Antibody Fv variants against a bacterial fasciclin domain-containing protein

A phenylalanine was the only aromatic residue at the binding site on this bacterial fasciclin domain-containing protein. It lay in a patch of aliphatic side chains, with several lysines and a glutamate elsewhere in the site.

Target sequence: MTDIIDTTIQAGSLNTLVTAIETASLVNILKGTGPFTLFAPTDDAFGKLPKGVVNELLKDISKLKKILAYHVLTGKVMAAAITKMKTIKTVESSKIKINVPTDTKNIKVNDSIVTTFDVAADNGVIHIIDTVLTPASILL

Starting Fv: VH: QVQLQESGPGLVKPSQTLSLTCSFSGFSLSTFDVAVGWIRQPSGKGLEWLAHILLDDLKFYNPSLKSRLTISKDTSKNQVSLKITSVTAADTAVYFCAHFDIRKRAFDYWGQGTLVTVSS VL: DIQMTQSTSSLSASVGDRVTITCRASQSIDGDLNWYQQKPGKAVKLLIYYASKLQSGVPSRFSGSGSGTDYTLTISSLQQEDFATYFCQQDDSYPETFGQGTKLEIK

This is the structural model for those sequences.
Amino acid sequence: MTDIIDTTIQAGSLNTLVTAIETASLVNILKGTGPFTLFAPTDDAFGKLPKGVVNELLKDISKLKKILAYHVLTGKVMAAAITKMKTIKTVESSKIKINVPTDTKNIKVNDSIVTTFDVAADNGVIHIIDTVLTPASILL
Amino acid sequence: QVQLQESGPGLVKPSQTLSLTCSFSGFSLSTFDVAVGWIRQPSGKGLEWLAHILLDDLKFYNPSLKSRLTISKDTSKNQVSLKITSVTAADTAVYFCAHFDIRKRAFDYWGQGTLVTVSS
Amino acid sequence: DIQMTQSTSSLSASVGDRVTITCRASQSIDGDLNWYQQKPGKAVKLLIYYASKLQSGVPSRFSGSGSGTDYTLTISSLQQEDFATYFCQQDDSYPETFGQGTKLEIK
């Protein structure tokens, strides 16, 4: 079995996220004991950001760390638990809003759709999302 | 063992910058599990959260004071500092640093506090 | 900012009494409430986190309850060492805010 970082790399469609985690020096932390929950934006999700925003983030480590910490929860929070919540606090400490429509395939975290949930890792769980999450304190 | 100890100037004149240091042991800020925060208590009054820091450089400030506050971690020491600019008598308080456990979302270990008096 | 209100500033009780201290949030905080004990000249001590979970090393006579906006700290059988000021604190939203405190006096 593999940790969250190895699992993210093996997905093949999360390469921008891997680069961001490496650039922010968060690899070793996310390989730790955990458990952690990672909301993982796809490369296409990063592609929705305005031109040049990803490059600007990679140069601003403090802002990058805030955004990445907003994608991480402490604990192993499975989709079944998420569906019972209205909000969740992140490591960044601000909240993510949960929207659970009657079609469970379209669980939203903020304005982002969870496209694949409950991807298992040794030290946590990954939920793949279609839009980068941003805390209210940061404008992209 | 988690331990924290505040140090500060005791007395500061109005309009000067107040500098506080929190020396800690038994944990690291290079993790998602822990933050260090500063809380103050004016005499006979309640507690006010000022700032906290995690991941060595991820910083959060009380919005009512944000323009006057700077929190930082010393790169070579287990120390967190807080600076408050342009102090007035309203900044007279006991200042605490505390270990914040992110899983509990609580300040689970506190220093003993250090009194700072702002007086001409 | 979320205002935390402890309606009672001071409370007198005798050893052996059951004591309840209340705390109200200005909006729902979904159980993100902590209780602290402060004695003069000593470090502040965490008692309860997540409204009802007991911190390690805290005597079982302390308990917490509540939801939404209304929370209570209960001491089931008051001991001599329990005279102190008790603060609630929310961690639902920044800035974290504290109640003004309830001073428990023992005769």
């Amino acid at each position: 079995m593999t940790d969250i970082i190895d699992t993210t790399i093996q997905a093949g469609s999360l390469n921008t996220l891997v680069t961001a985690i490496e650039t922010a020096s968060l690899v070793n932390i996310l390989k730790g004991t955990g458990p952690f929950t990672l909301f993982a934006p796809t490369d296409d999700a990063f592609g929705k950001l305005p031109k040049g925003v990803v490059n600007e983030l990679l140069k601003d480590i403090s802002k990058l760390k805030k955004i990445l910490a907003y994608h991480v929860l402490t604990g192993k929070v499975m989709a079944a638990a998420i569906t019972k919540m209205k909000t969740i606090k992140t490591v960044e400490s601000s909240k993510i809003k949960i929207n659970v429509p009657t079609d469970t395939k379209n669980i939203k975290v903020n304005d982002s759709i969870v496209t694949t949930f409950d991807v298992a890792a040794d030290n946590g769980v990954i939920h793949i999302i279609d839009t980068v999450l941003t805390p209210a304190s940061i404008l992209l | 063992q988690v331990q924290l100890q505040e140090s500060g100037p005791g007395l500061v004149k109005p309009s000067q910058t107040l500098s506080l240091t929190c020396s800690f042991s038994g944990f690291s800020l290079s993790t998602f599990d822990v933050a260090v925060g500063w809380i103050r208590q004016p005499s006979g009054k309640g507690l006010e959260w000022l700032a906290h820091i995690l991941l060595d450089d991820l910083k959060f400030y009380n919005p009512s004071l944000k323009s006057r506050l700077t929190i930082s971690k010393d790169t070579s020491k287990n120390q967190v500092s807080l600076k408050i600019t342009s102090v007035t008598a309203a900044d007279t308080a006991v200042y605490f640093c505390a270990h914040f456990d992110i899983r509990k979302r609580a300040f689970d270990y506190w220093g003993q506090g250090t009194l700072v008096t702002v007086s001409s | 900012d979320i205002q935390m209100t402890q309606s009672t500033s001071s409370l007198s009780a005798s050893v052996g009494d059951r004591v309840t201290i209340t705390c109200r949030a200005s909006q729902s905080i979904d159980g993100d409430l902590n209780w602290y004990q402060q004695k003069p000249g000593k470090a502040v001590k965490l008692l309860i986190y997540y409204a009802s979970k007991l911190q390690s090393g805290v005597p079982s006579r302390f308990s917490g309850s509540g939801s939404g906006t209304d929370y209570t700290l209960t001491i089931s059988s008051l001991q001599q060492e329990d005279f102190a000021t008790y603060f609630c604190q929310q961690d639902d939203s920044y800035p974290e805010t504290f109640g003004q405190g309830t001073k428990l006096e023992i005769k």

All structures and binding effects described here came from computation, and none from experiment. Numbering is sequential along each chain and follows no antibody scheme. Binder residues are marked heavy or light, and all others belong to the target.

In the starting model, heavy Phe32 of CDR-H1 sat in the patch around that phenylalanine, target Phe36. CDR-H2 met Leu26, Lys65, Lys66 and Glu92, CDR-H3 reached Gly34, Thr74 and Lys89, and CDR-L3 faced Lys89 and Lys95. Each round was built on and compared with the baseline, the best design up to that point.

1. Heavy F32M/L55I changed two hydrophobic residues. Heavy Phe32 had packed against Leu26, Ile29, Leu30, Phe36, Val72 and Val91, while heavy Leu55 in CDR-H2 had touched Leu26 and made a backbone hydrogen bond to Lys65. Predicted affinity fell, and the starting design remained the baseline. The variant could not be placed reliably on the target. A flexible methionine may have filled the patch less well than a flat ring, but either mutation could have been responsible.

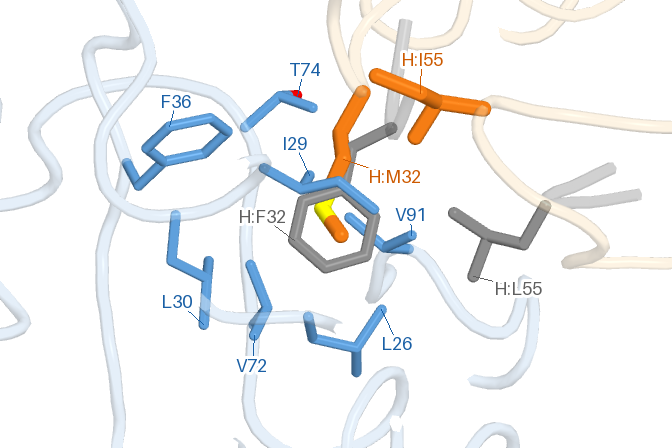
Heavy F32M/L55I, with old side chains in gray, new ones in orange, and target residues including Leu26, Ile29, Phe36 and Val91 in blue. These views use one predicted model apiece and draw its polar contacts as dashes; the text goes by what most predictions agree on, which may be fewer bonds.

2. Light D92G/S93R altered CDR-L3, where light Asp92 had formed a salt bridge with Lys95 and light Ser93 had only grazed Lys89 and Lys95. The variant was predicted to bind more weakly and was dropped. Its binding geometry was uncertain. Removing an acid and adding a base beside two lysines probably made the charges less compatible, although the two effects were not separated.

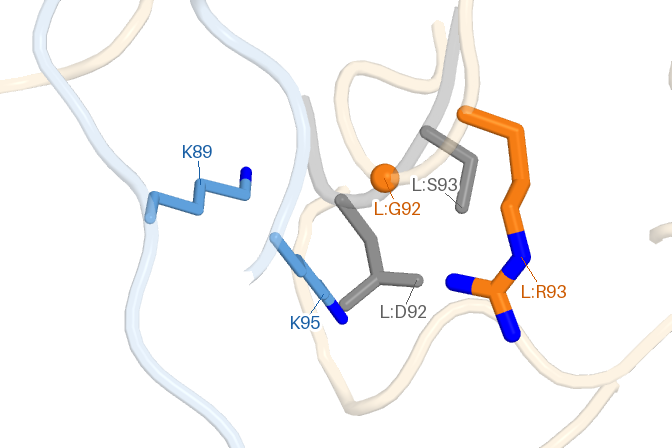
Light D92G/S93R beside target Lys89 and Lys95.

3. Heavy L58N put a small amide in place of a CDR-H2 leucine that had rested against Lys66, in a target helix. It was inferior by the score, so the baseline stood. No dependable model of the complex emerged. A lysine carries a hydrocarbon stem beneath its charged tip, and leucine plausibly suited that stem better than the polar asparagine did.

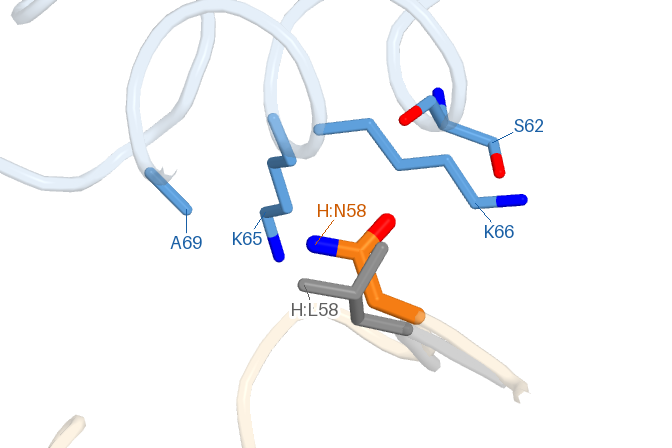
Heavy L58N laid onto the baseline pose, with target Ser62, Lys65, Lys66 and Ala69.

4. Light D91A/S93D moved an acid two places along CDR-L3. Light Asp91 had held Lys89 through a salt bridge and a backbone hydrogen bond, whereas light Ser93 had made only marginal contact with Lys89 and Lys95. Predicted affinity rose, and both mutations entered the baseline. Light Ala91 just brushed Lys89, and light Asp93 lay against Lys95. The negative charge may have been better placed near Lys95, and an exposed salt bridge can be cheap to lose because water solvates both partners. Neither mutation could be credited alone.

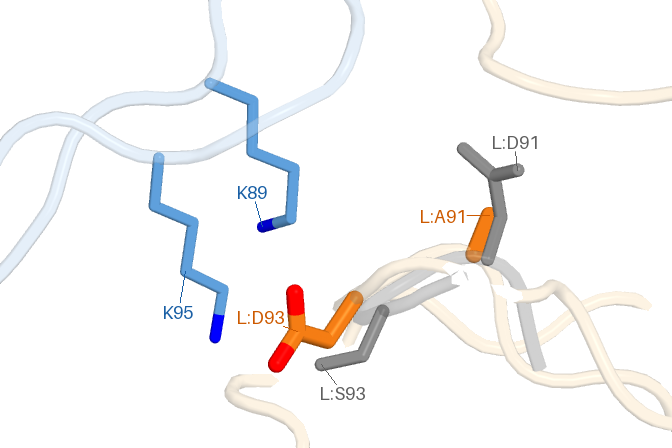
Light D91A/S93D with target Lys89 and Lys95.

5. Heavy H52Y/L58F enlarged two CDR-H2 side chains. Heavy His52 had scarcely reached target Ser93, and heavy Leu58 had leaned on Lys66. Predicted binding was much weaker, and the pair was discarded. The modelled complex was too uncertain to show new contacts. One or both rings may have been too bulky for the space between the loop and the target.

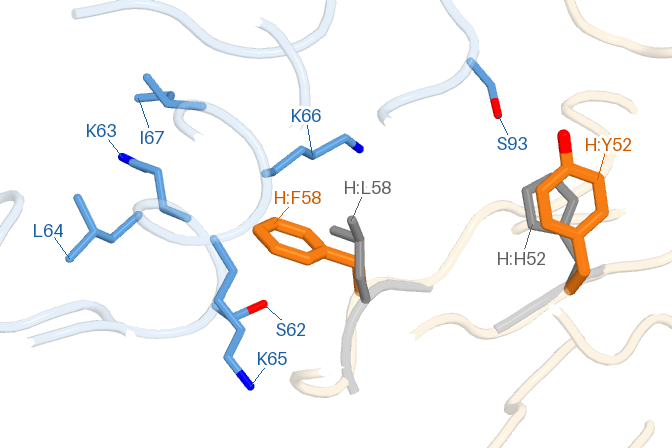
Heavy H52Y/L58F overlaid on the baseline pose, with target Ser62 through Ile67 and Ser93.

6. Heavy F60E exchanged a CDR-H2 phenylalanine, which in this baseline had lain against Lys66 and Glu92, for an acid. The variant was predicted to bind more tightly and became the baseline. Heavy Glu60 formed a salt bridge with Lys66, though it also came near the like charge of Glu92. The attraction apparently outweighed the repulsion, and this charged surface probably had little to offer an aromatic ring.

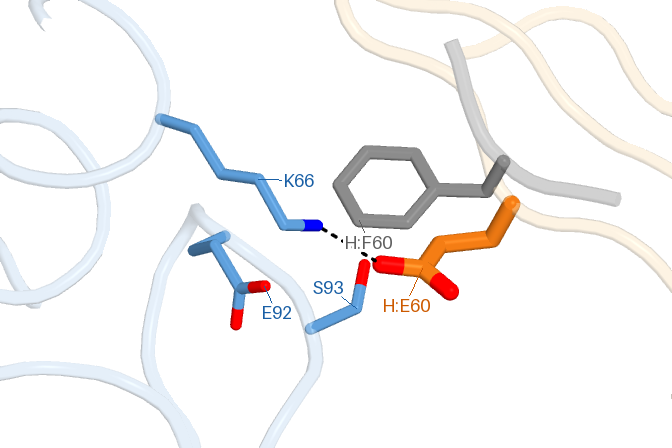
Heavy F60E among target Lys66, Glu92 and Ser93.

7. Heavy F32S substituted a small polar side chain for the ring that had contacted Phe36 and its aliphatic neighbours. Predicted affinity fell sharply, so heavy Phe32 stayed. The variant had no trustworthy placement on the target. Serine was presumably too short and too polar to cover the hydrophobic patch, and as a single mutation it tied the loss to this position.

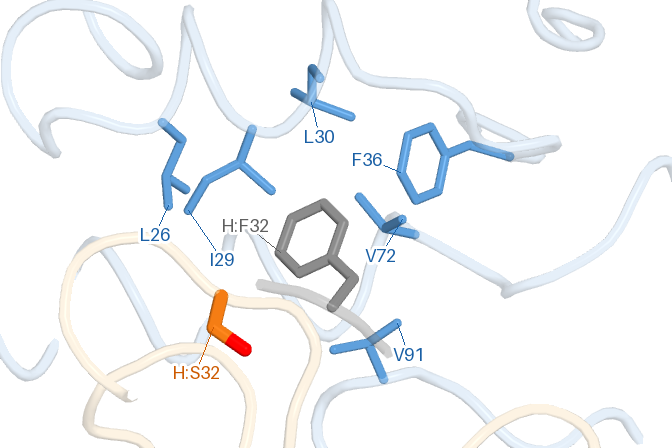
Heavy F32S laid onto the baseline pose, with target Leu26, Ile29, Leu30, Phe36, Val72 and Val91.

8. Heavy D57Q/light D93W removed an acid from each chain. Heavy Asp57 in CDR-H2 had made a salt bridge with Lys65, and light Asp93 had sat against Lys95. The result was far inferior by the score and was not kept. How it would sit on the target remained unresolved. Lost attraction to the lysines was one likely cause and the bulk of tryptophan another, but the round could not distinguish them.

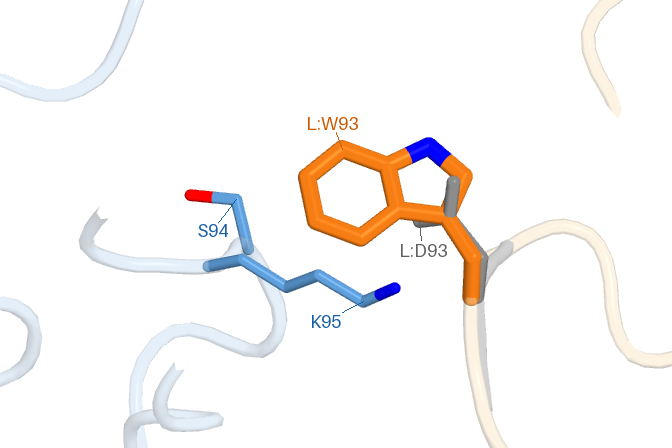
Light D93W superimposed on the baseline pose, near target Ser94 and Lys95.

9. Heavy I102L swapped isomers in CDR-H3, where the isoleucine had made only glancing contact with Thr74. Predicted binding was much stronger, and the mutation was carried forward. Heavy Leu102 packed against Val91, part of the patch occupied by heavy Phe32, while light Asp92 lost a packing contact with Lys89. Moving the branch one carbon farther from the backbone probably let the side chain extend the hydrophobic contact without adding volume.

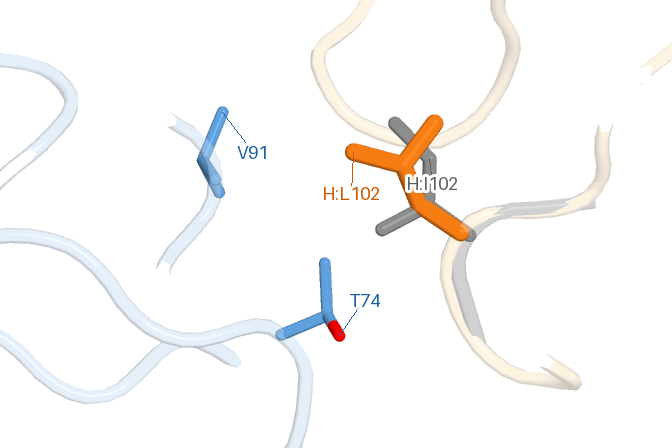
Heavy I102L with target Thr74 and Val91.

10. Heavy L58W placed an indole where the leucine had by then been touching both Lys65 and Lys66. The variant was predicted to bind far more weakly, leaving the baseline unchanged. Its contacts could not be assigned with confidence. Crowding against the target helix was a reasonable explanation, and would also fit the phenylalanine variant of round 5.

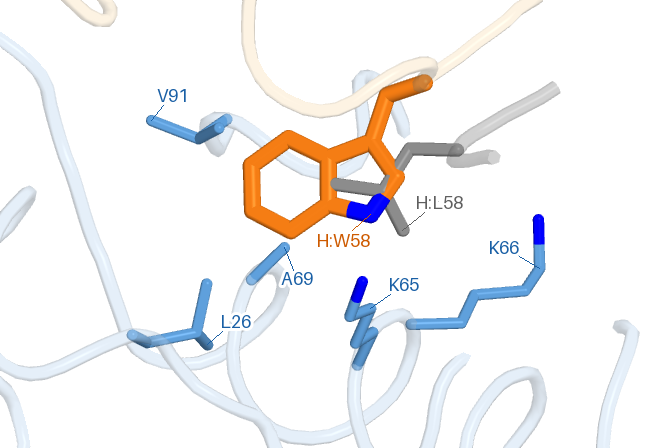
Heavy L58W with target Leu26, Lys65, Lys66, Ala69 and Val91.

11. Heavy L55I, made on its own this time, changed a CDR-H2 leucine that had rested on Ile29 in this baseline. Predicted affinity fell steeply, and the leucine was retained. Heavy Ile55 still touched Ile29, but the salt bridge to Lys65 passed from heavy Asp57 to heavy Asp56. Heavy Leu58 also gained contact with Ala69, and light Asp92 with Lys89. Branching next to the backbone may have shifted the loop unfavorably, although the contacts alone did not explain so large a loss.

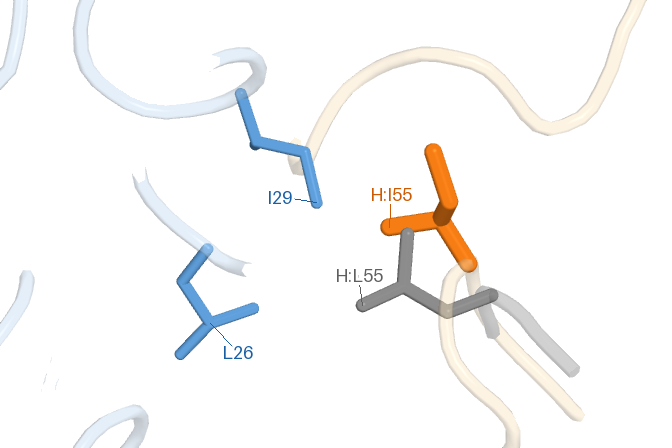
Heavy L55I next to target Leu26 and Ile29.

12. Heavy L58V shortened the side chain that had lain along Lys65 and Lys66. Predicted binding was about the same, and the baseline kept its leucine. Heavy Val58 touched both lysines too. Nearby, heavy Leu54 gained contact with Val91, heavy Asp57 met Ser62, and heavy Leu55 made a backbone hydrogen bond to Lys65, all without net benefit. Together with the earlier variants, this suggested that the position suited a modest aliphatic group, with some latitude in length.

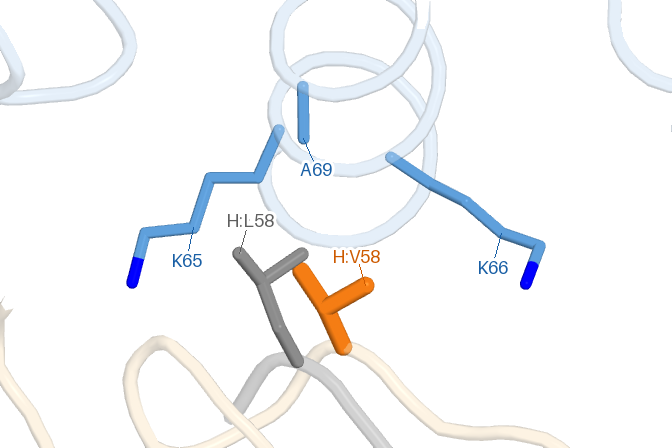
Heavy L58V alongside target Lys65, Lys66 and Ala69.

13. Light A91V enlarged a CDR-L3 alanine whose backbone, in the current baseline, had been hydrogen-bonded to Lys89. Predicted affinity was essentially unchanged, so the alanine remained. Light Val91 only skimmed Lys89. The extra methyl groups seemed to find nothing useful to pack against, and the hydrogen bond may have contributed little.

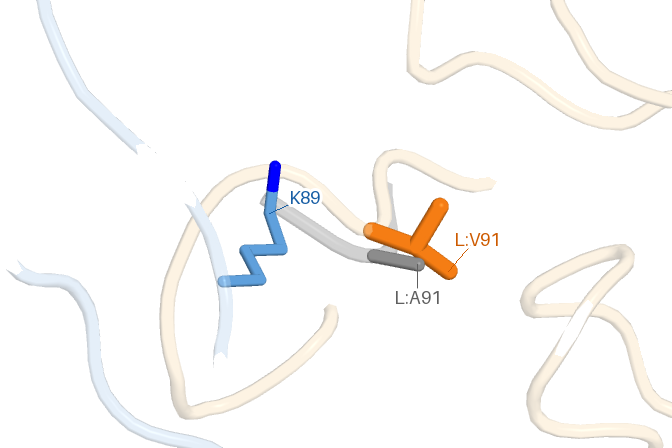
Light A91V beside target Lys89.

14. Heavy F32Y added a hydroxyl to the ring that had nestled among Leu26, Ile29, Leu30, Phe36, Val72 and Val91. By the score the variant was far inferior, and it was set aside. Heavy Tyr32 kept Ile29, Phe36 and Val91, touched Gly34 and Thr74, and hydrogen-bonded to the backbone of Gly34 and Pro35, but it lost Leu26, Leu30 and Val72. The hydroxyl's need for a polar partner probably drew the ring partly off the patch, at a cost the new hydrogen bonds did not repay.

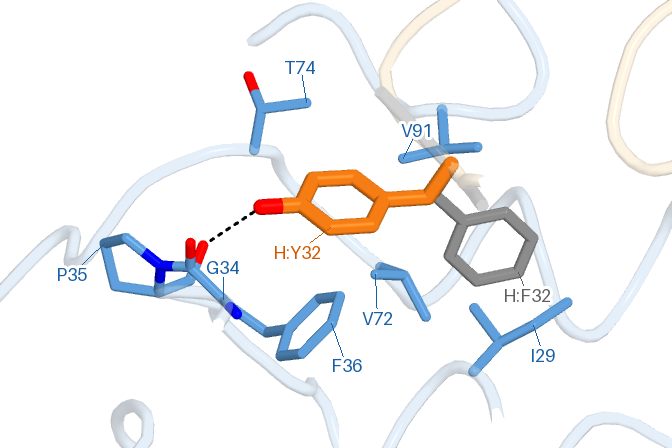
Heavy F32Y with target Ile29, Gly34, Pro35, Phe36, Val72, Thr74 and Val91.

The best design overall was the baseline from round 9, carrying heavy F60E/I102L and light D91A/S93D. It was predicted to bind much more tightly than the starting Fv, and its interface was modelled with confidence.

Final Fv: VH: QVQLQESGPGLVKPSQTLSLTCSFSGFSLSTFDVAVGWIRQPSGKGLEWLAHILLDDLKEYNPSLKSRLTISKDTSKNQVSLKITSVTAADTAVYFCAHFDLRKRAFDYWGQGTLVTVSS VL: DIQMTQSTSSLSASVGDRVTITCRASQSIDGDLNWYQQKPGKAVKLLIYYASKLQSGVPSRFSGSGSGTDYTLTISSLQQEDFATYFCQQADDYPETFGQGTKLEIK

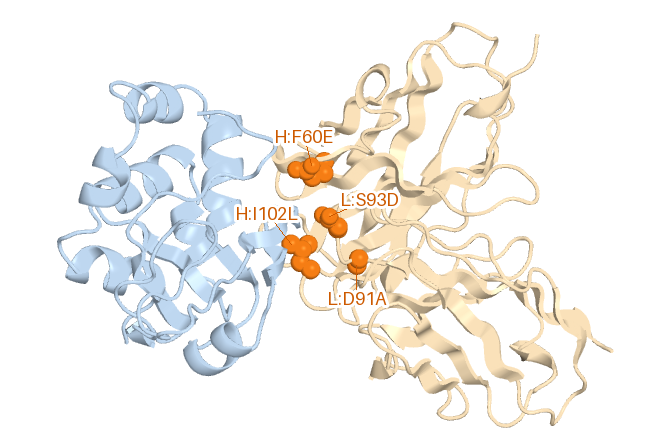
The whole final complex, with the target in pale blue, the binder in pale orange, and side chains that differ from the start as orange spheres.

Against this target, the predictions favored closely fitted hydrophobic side chains on the Phe36 patch: phenylalanine at heavy 32, leucine at heavy 102 against Val91, and leucine at heavy 55 against Ile29. Heavy 58 did best with leucine or valine along Lys65 and Lys66. Acids were favored beside the lysines, with heavy Asp57 at Lys65, heavy Glu60 at Lys66, and light Asp92 and light Asp93 at Lys95, although only heavy Glu60 was tested alone. Alanine or valine sufficed at light 91. Heavy Arg103 hydrogen-bonded to the backbone of Gly34 and Pro35, heavy Arg105 lay against Lys89, and light Tyr94 hydrogen-bonded to target Ser93, but none of these was varied.

The predictions disfavored serine or tyrosine at heavy 32, isoleucine at heavy 55 or 102, a polar or large aromatic residue at heavy 58, and paired mutations that reduced the negative charge facing the lysines.